# Mutations in a nanobody designed against a polymerase beta nucleotidyltransferase domain

The target is a polymerase beta nucleotidyltransferase domain-containing protein from Methanohalophilus halophilus.

Target sequence: MITFCQRNDIAFLGLFGSFSRREQTRDSDIDLLVSFSETKSLIDHIRMEEELEDLLGIKVDLVTEKSLSPYISSHIRQDLKILYCEG

Starting nanobody, numbered sequentially along the chain: EVQLVESGGGVVQPGGSLRLSCAASGSIDDIIVMAWYRQAPGKQRELVALINLNGSIKSADSVKGRFTISRVNAKDTVYLQMNSLRPEDTALYYCYMLATRGLIAVDYWGQGTLVTVSS

Structure prediction before any mutation:
């Protein structure tokens, strides 16, 4: 995970949603919040989701911090479990 | 500090069975994902089997019907029951866990346990 984050210019990666709250069902995706230290393309985003899905063995919903409204972002942060944070 | 301790590897004849176990040491709140990976000489590491918190199981096609992953919720332990072993199953087998602890989630890798299938 650390090497993955460093290779992909990830400044922050956190777990949230149903898996963080233990409310997951058989159809639940793993929700990950991400922010980047450099601009990333849509193709980069899809590739990173696919790599994380290979590592975790389940569908990953990789959500950028910039894509969230301030209201939704503050709510998500209550569930957040930090997986990686660039020093 | 949390460490994953693998055991159960060894040398076995074709058609034989082994059971790998992996236990987490230290303080963990919840384990989200438990998995076994393997790496044979000259090959990339590959997923063998995975079980997650929602009870879903994923296995590599090469091991379906022969290997069974299971977990014990009361213990932070994952097992891999390997039946009908073949020489191509020879590899270093790694335990993987994604787990929460307080306000953090951390993935952990074991050091690996060697499985050798040879006559």
């Amino acid at each position: 995970m650390i090497t993955f984050c460093q290779r992909n210019d990830i400044a922050f990666l956190g777990l949230f949603g149903s898996f963080s709250r233990r409310e997951q069902t058989r159809d639940s995706d793993i929700d990950l919040l991400v922010s980047f230290s450099e601009t990333k393309s849509l193709i980069d985003h899809i590739r990173m989701e696919e790599e994380l899905e290979d590592l975790l063995g389940i569908k990953v919903d990789l959500v950028t911090e910039k894509s969230l409204s301030p209201y939704i972002s503050s709510h998500i942060r209550q569930d957040l479990k930090i997986l990686y944070c660039e020093g | 500090e949390v460490q994953l301790v693998e055991s159960g590897g060894g040398v076995v004849q074709p058609g034989g069975s082994l059971r790998l176990s992996c236990a987490a040491s230290g303080s963990i709140d919840d384990i989200i994902v438990m998995a076994w990976y393997r790496q044979a000489p000259g090959k990339q590491r590959e997923l063998v089997a995975l079980i997650n918190l929602n009870g879903s199981i994923k296995s590599a096609d090469s091991v379906k019907g022969r290997f069974t992953i299971s977990r014990v919720n009361a213990k932070d332990t994952v097992y891999l029951q390997m039946n009908s072993l073949r020489p191509e199953d020879t590899a270093l087998y790694y335990c993987y866990m994604l787990a929460t602890r307080g306000l953090i989630a951390v993935d952990y890798w074991g050091q690996g346990t060697l499985v050798t299938v040879s006559s």

All structures and binding effects described here come from computation rather than measurement.

1. The first variant combines G102N, L103V and A105Y in CDR3. G102 hydrogen-bonds through its backbone to target K81, L103 and A105 pair with the backbone of target I82, and A105 lies against target L83. Predicted binding is essentially unchanged, and the starting sequence remains the working design. Y105 keeps its backbone bond and packs on target K81 and L83, but N102 and V103 lose their hydrogen bonds. Gains and losses may cancel.

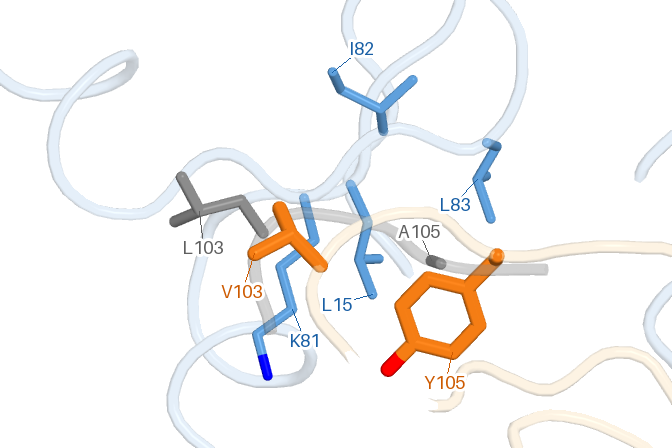
A105Y and L103V near target K81, I82 and L83, with old side chains in gray, new ones in orange and target residues in blue. In every panel, a dashed line is a polar contact in that particular model; some don't hold up in repeat predictions, and the text doesn't count them.

2. L50I, Y96W and G102A are applied together. L50 in CDR2 rests on target L56 and G57, Y96 in CDR3 on target L55, and G102 bonds to target K81. The variant is predicted to bind worse and is set aside. It cannot be placed reliably on the target, and no single mutation can be blamed.

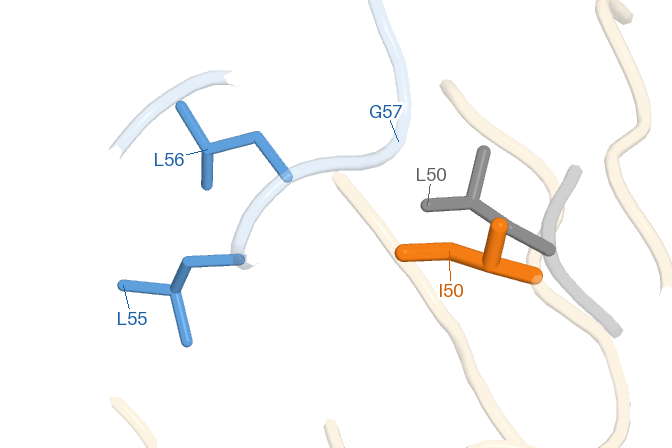
L50I beside target L55, L56 and G57.

3. D107M replaces a CDR3 aspartate that hydrogen-bonds to the backbone of target M1. Predicted binding is reduced, so D107 stays. The modelled complex is uncertain, but methionine lacks the carboxylate that accepts this bond, which may account for the loss.

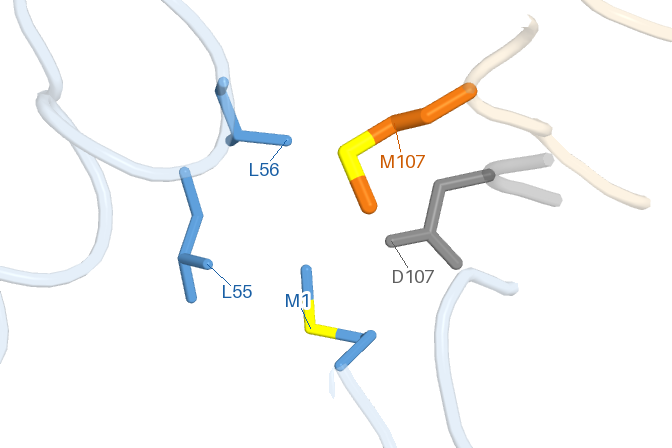
D107M with target M1, L55 and L56.

4. I104L swaps a CDR3 isoleucine, which sits against target I82, for its isomer. Predicted binding is about the same, and the mutation is not kept. L104 also meets target I82, and binder V33 picks up target L56. At this stage either branching pattern seems to serve.

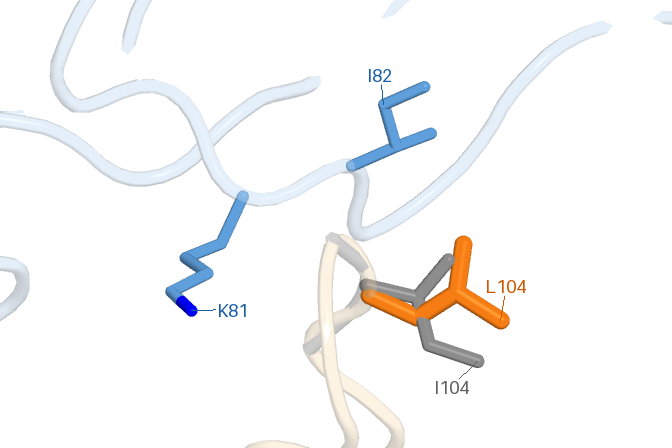
I104L next to target K81 and I82.

5. D107E lengthens the acidic side chain that bonds to the backbone of target M1. This leaves predicted binding about level, and the working design stands. E107 preserves the bond and adds packing on M1, while other contacts shift in both directions. Retaining the carboxylate probably explains why glutamate is tolerated where methionine is not.

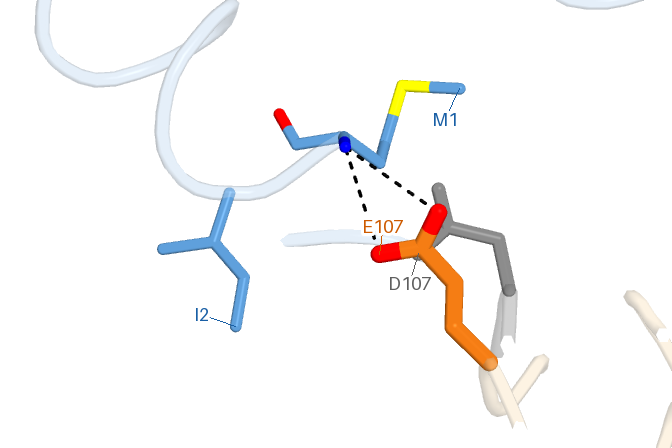
D107E near target M1 and I2.

6. L50T puts a smaller, polar residue in place of the CDR2 leucine that touches target L56 and G57. Predicted binding is stronger, and this variant becomes the working design. T50 touches only G57, and binder I104 loosens from target I82. With contacts lost rather than gained, the interface offers no clear explanation.

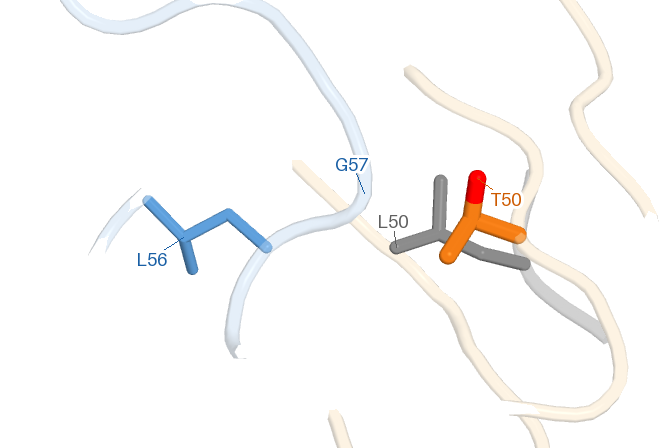
L50T beside target L56 and G57.

7. I104L, A105L and D107E are combined in CDR3. I104 now only grazes target K81 and I82, A105 pairs with the I82 backbone and touches target L83, and D107 bonds to and packs on target M1. The variant is a much poorer predicted binder and is dropped. No dependable complex emerges. Since I104L and D107E were each neutral earlier, the cause could be A105L, the combination, or the new T50 background.

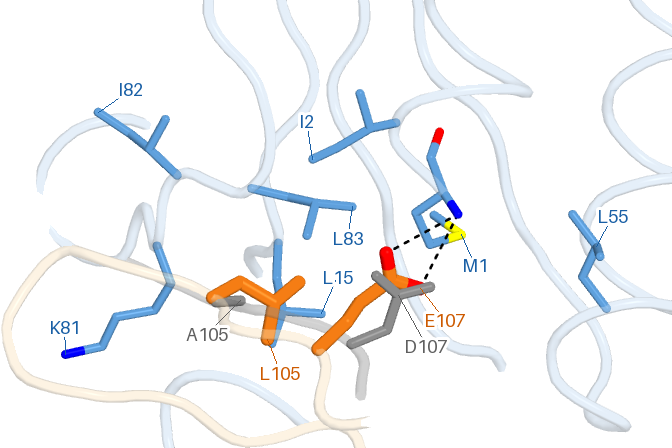
A105L and D107E with target M1, I2, L15, I82 and L83.

8. N54F in CDR2 is paired with A105L and D107E. N54 lies against target Q24 and T25 and hydrogen-bonds to the T25 backbone, while A105 engages target I82 and L83, and D107 target M1. Predicted binding is improved, and all three mutations enter the working design. F54 spreads across target F19, Q24, T25, R26 and I58, and its backbone bonds to R26. L105 reaches target L15, E107 extends its bonding to the backbone of target I2, and the T50 side chain now bonds to the backbone of target L55. Greater hydrophobic burial is a plausible reason, though this variant cannot apportion the credit.

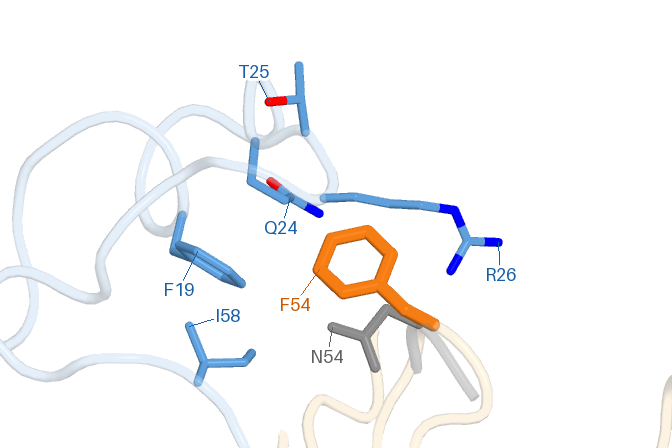
N54F among target F19, Q24, T25, R26 and I58, with the old binder superimposed on the new pose.

9. F54W enlarges the aromatic ring that sits among target F19, Q24, T25, R26 and I58. The mutation is predicted to diminish binding sharply, and F54 is retained. The nanobody no longer has a well-defined position, perhaps because the indole is too bulky for a site that accommodates a phenyl ring.

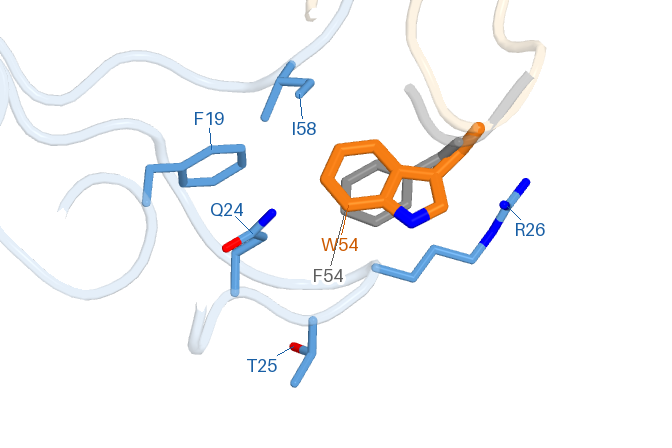
F54W with target F19, Q24, T25, R26 and I58.

10. The next variant carries N52L, F54W and E107Y. N52 in CDR2 hydrogen-bonds to the backbone of target L56 and G57, F54 occupies the site by target F19 and I58, and E107 bonds to the backbone of target M1 and I2. Predicted binding is much weaker, and none is adopted. The binding mode is unresolved. F54W is already damaging alone, so little can be concluded about the other two, although both remove hydrogen-bonding groups used at the interface.

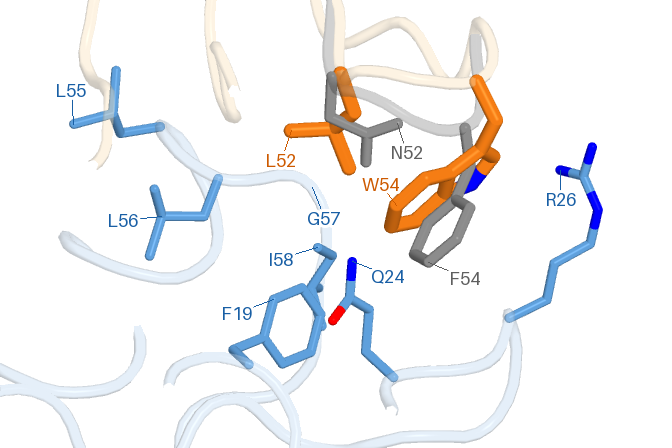
F54W and N52L near target F19, R26, L56, G57 and I58, with the variant overlaid on the earlier design's pose.

11. E107S shortens and neutralizes the side chain that bonds to and packs on target M1 and I2. The variant is predicted to bind far worse, so E107 stays. No trustworthy placement is found. Together with D107M, this suggests that neither a small polar group nor a long nonpolar one can stand in for a carboxylate at the start of the target chain.

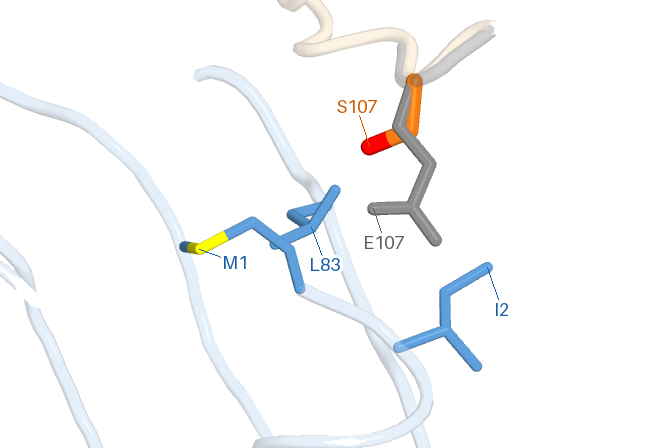
E107S near target M1, I2 and L83, with the variant overlaid on the earlier design's pose.

12. L53K, L103F and E107F are introduced together. L53 in CDR2 leans on target F19 and Q24, L103 pairs with the backbone of target I82, and E107 holds target M1 and I2. Predicted binding is greatly reduced, and the variant is discarded. Its docking is uncertain. Losing the carboxylate may be sufficient, but placing a charge by target F19 or a ring at binder position 103 could also contribute.

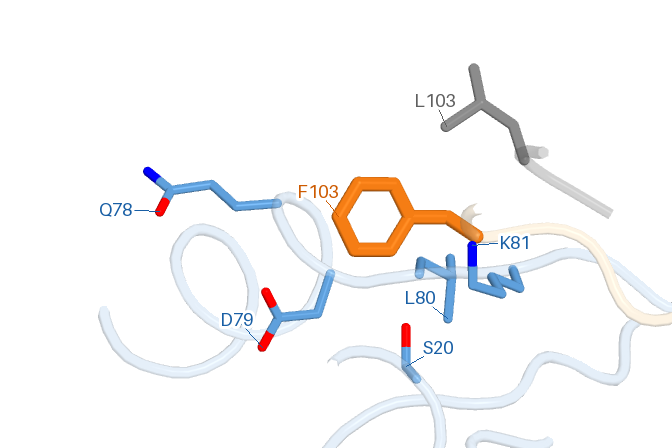
L103F near target Q78, D79, L80 and K81, with the variant overlaid on the earlier design's pose.

13. I104L is tested again, now in a design where I104 makes only marginal contact with target K81 and I82. It is predicted to boost binding substantially and joins the working design. L104 restores packing on target I82, while E107 keeps its hydrogen bonds but no longer packs on target M1. Leucine may reach a partner that isoleucine has drifted from, which would explain its neutrality in variant 4, where I104 already made that contact. This sequence also differs from variant 7 only by N54F, so F54 is important to predicted binding in this background.

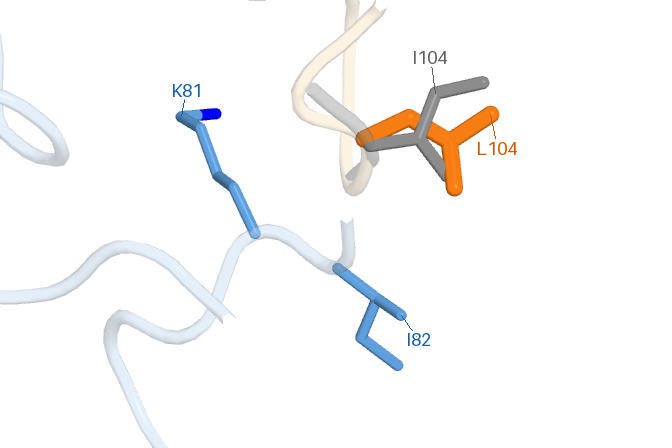
I104L beside target K81 and I82.

14. N52Q adds a methylene to the asparagine that bonds to the backbone of target L56 and G57 and rests on target I58. Predicted binding is far weaker, and N52 is kept. The complex cannot be modelled with confidence. Because the amide is preserved, the likely problem is its position, as a longer side chain may overshoot its backbone partners.

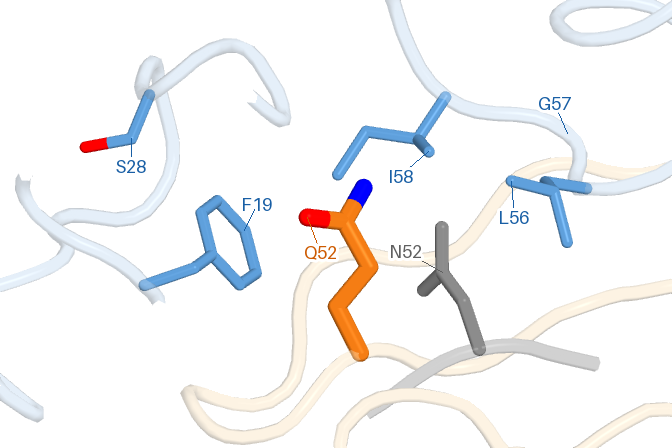
N52Q with target F19, L56, G57 and I58.

15. T50L and F54N restore two starting residues in CDR2, accompanied by S56G. T50 bonds to and packs on target L55, F54 contacts target F19, T25, R26 and I58, and S56 just brushes target G57. The result is a far poorer predicted binder, which is not carried forward. It finds no convincing position on the target. This agrees with the earlier evidence for T50 and F54, although the effect of the added glycine cannot be separated.

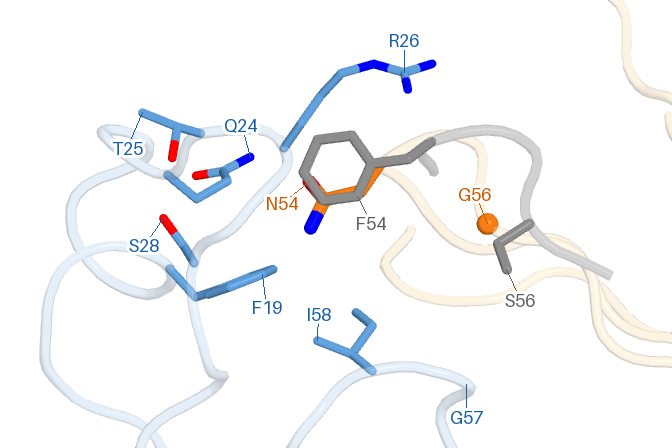
F54N and S56G near target F19, T25, R26, G57 and I58.

16. Y96N exchanges the CDR3 tyrosine lying against target L55 for a small amide. Predicted binding is markedly reduced, and Y96 remains. N96 makes no persistent contact with the target, and binder V33 and T50 also lose their hold on L55. The ring thus appears to support a whole cluster around this leucine, and minor gains at target Q24 and M1 do not compensate.

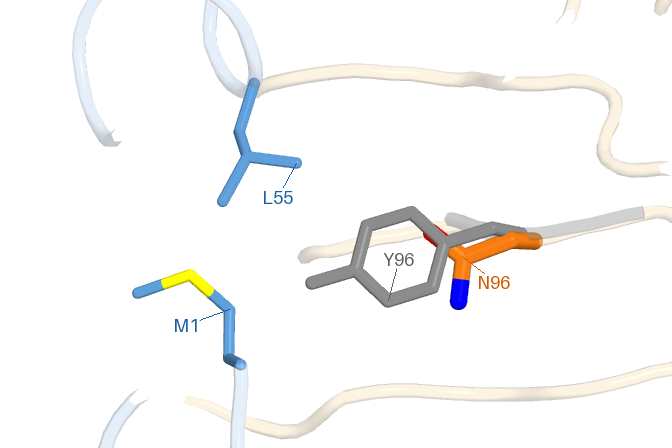
Y96N with target M1 and L55.

17. L105Y replaces the leucine that packs on target L15 and L83 and pairs with the backbone of target I82. The variant is predicted to bind much worse and is rejected. Its placement is unreliable. Tyrosine was tolerated here alongside other mutations in variant 1, so any poor fit of the ring probably depends on how the surrounding residues seat the loop.

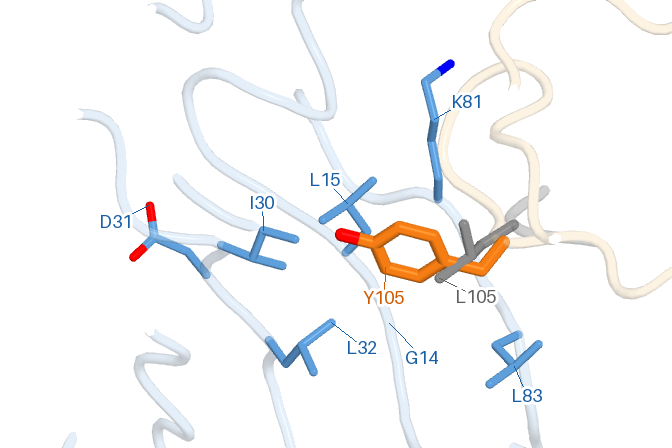
L105Y near target L15, I30, K81 and L83, with the variant overlaid on the earlier design's pose.

18. L105F places a ring without a hydroxyl at the same site, where L105 meets target L15, I82 and L83. Predicted binding is again much weaker, and L105 is retained. F105 keeps the local contacts, but binder D30, Y37 and N52 lose their packing on target R22, L55 and I58, respectively. The ring may fit only by shifting the nanobody, at a cost elsewhere.

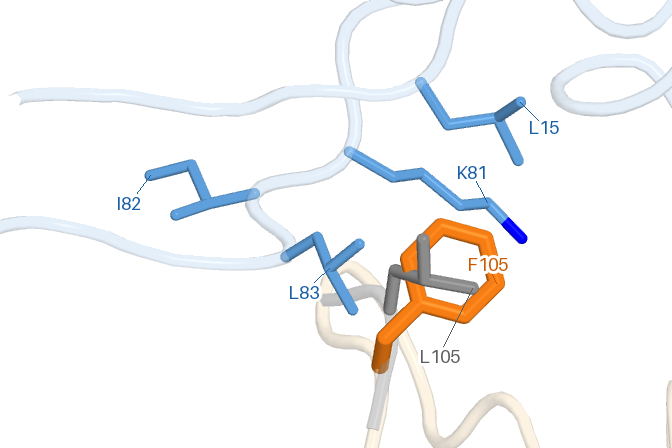
L105F with target L15, K81, I82 and L83.

The best design overall is variant 13, which carries L50T, N54F, I104L, A105L and D107E. It has a confidently modelled interface and is predicted to bind far better than the starting nanobody.

Final sequence: EVQLVESGGGVVQPGGSLRLSCAASGSIDDIIVMAWYRQAPGKQRELVATINLFGSIKSADSVKGRFTISRVNAKDTVYLQMNSLRPEDTALYYCYMLATRGLLLVEYWGQGTLVTVSS

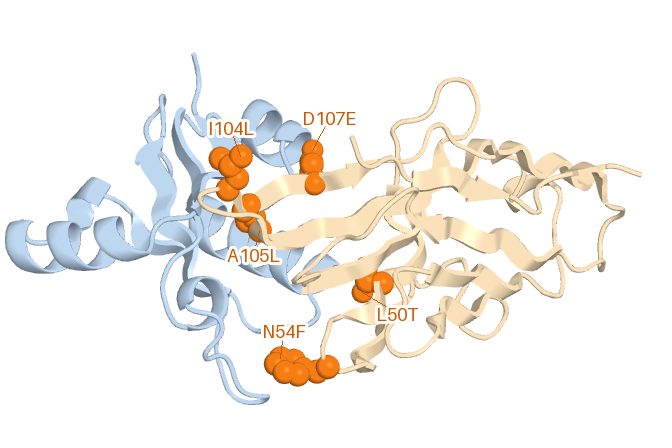
The final complex, with the target in pale blue, the binder in pale orange and side chains that differ from the start as orange spheres.

The predictions favor a binder that combines closely fitted hydrophobic side chains with hydrogen bonds to the target's backbone. In CDR3, binder positions 103 and 105 pair with the strand at target I82, with leucine preferred at 104 against I82 and at 105 against target L15 and L83. Position 107 calls for a carboxylate directed at the backbone of target M1 and I2. Around target L55, the preferred arrangement is tyrosine at binder position 96 and threonine at 50, supported by V33, Y37 and L47. In CDR2, asparagine at 52 suits the backbone of target L56 and G57, and phenylalanine at 54 suits the surface by target F19 and I58. Salt bridges from binder D30 to target R22 and from binder K58 to target D54 complete the modelled interface, though neither is tested by mutation.

The predictions disfavor tryptophan at binder position 54, glutamine at 52, asparagine at 96, uncharged residues at 107 and, in the final background, aromatic rings at 105. They also favor retesting neutral mutations once the interface has changed, since I104L goes from no effect to a large predicted gain.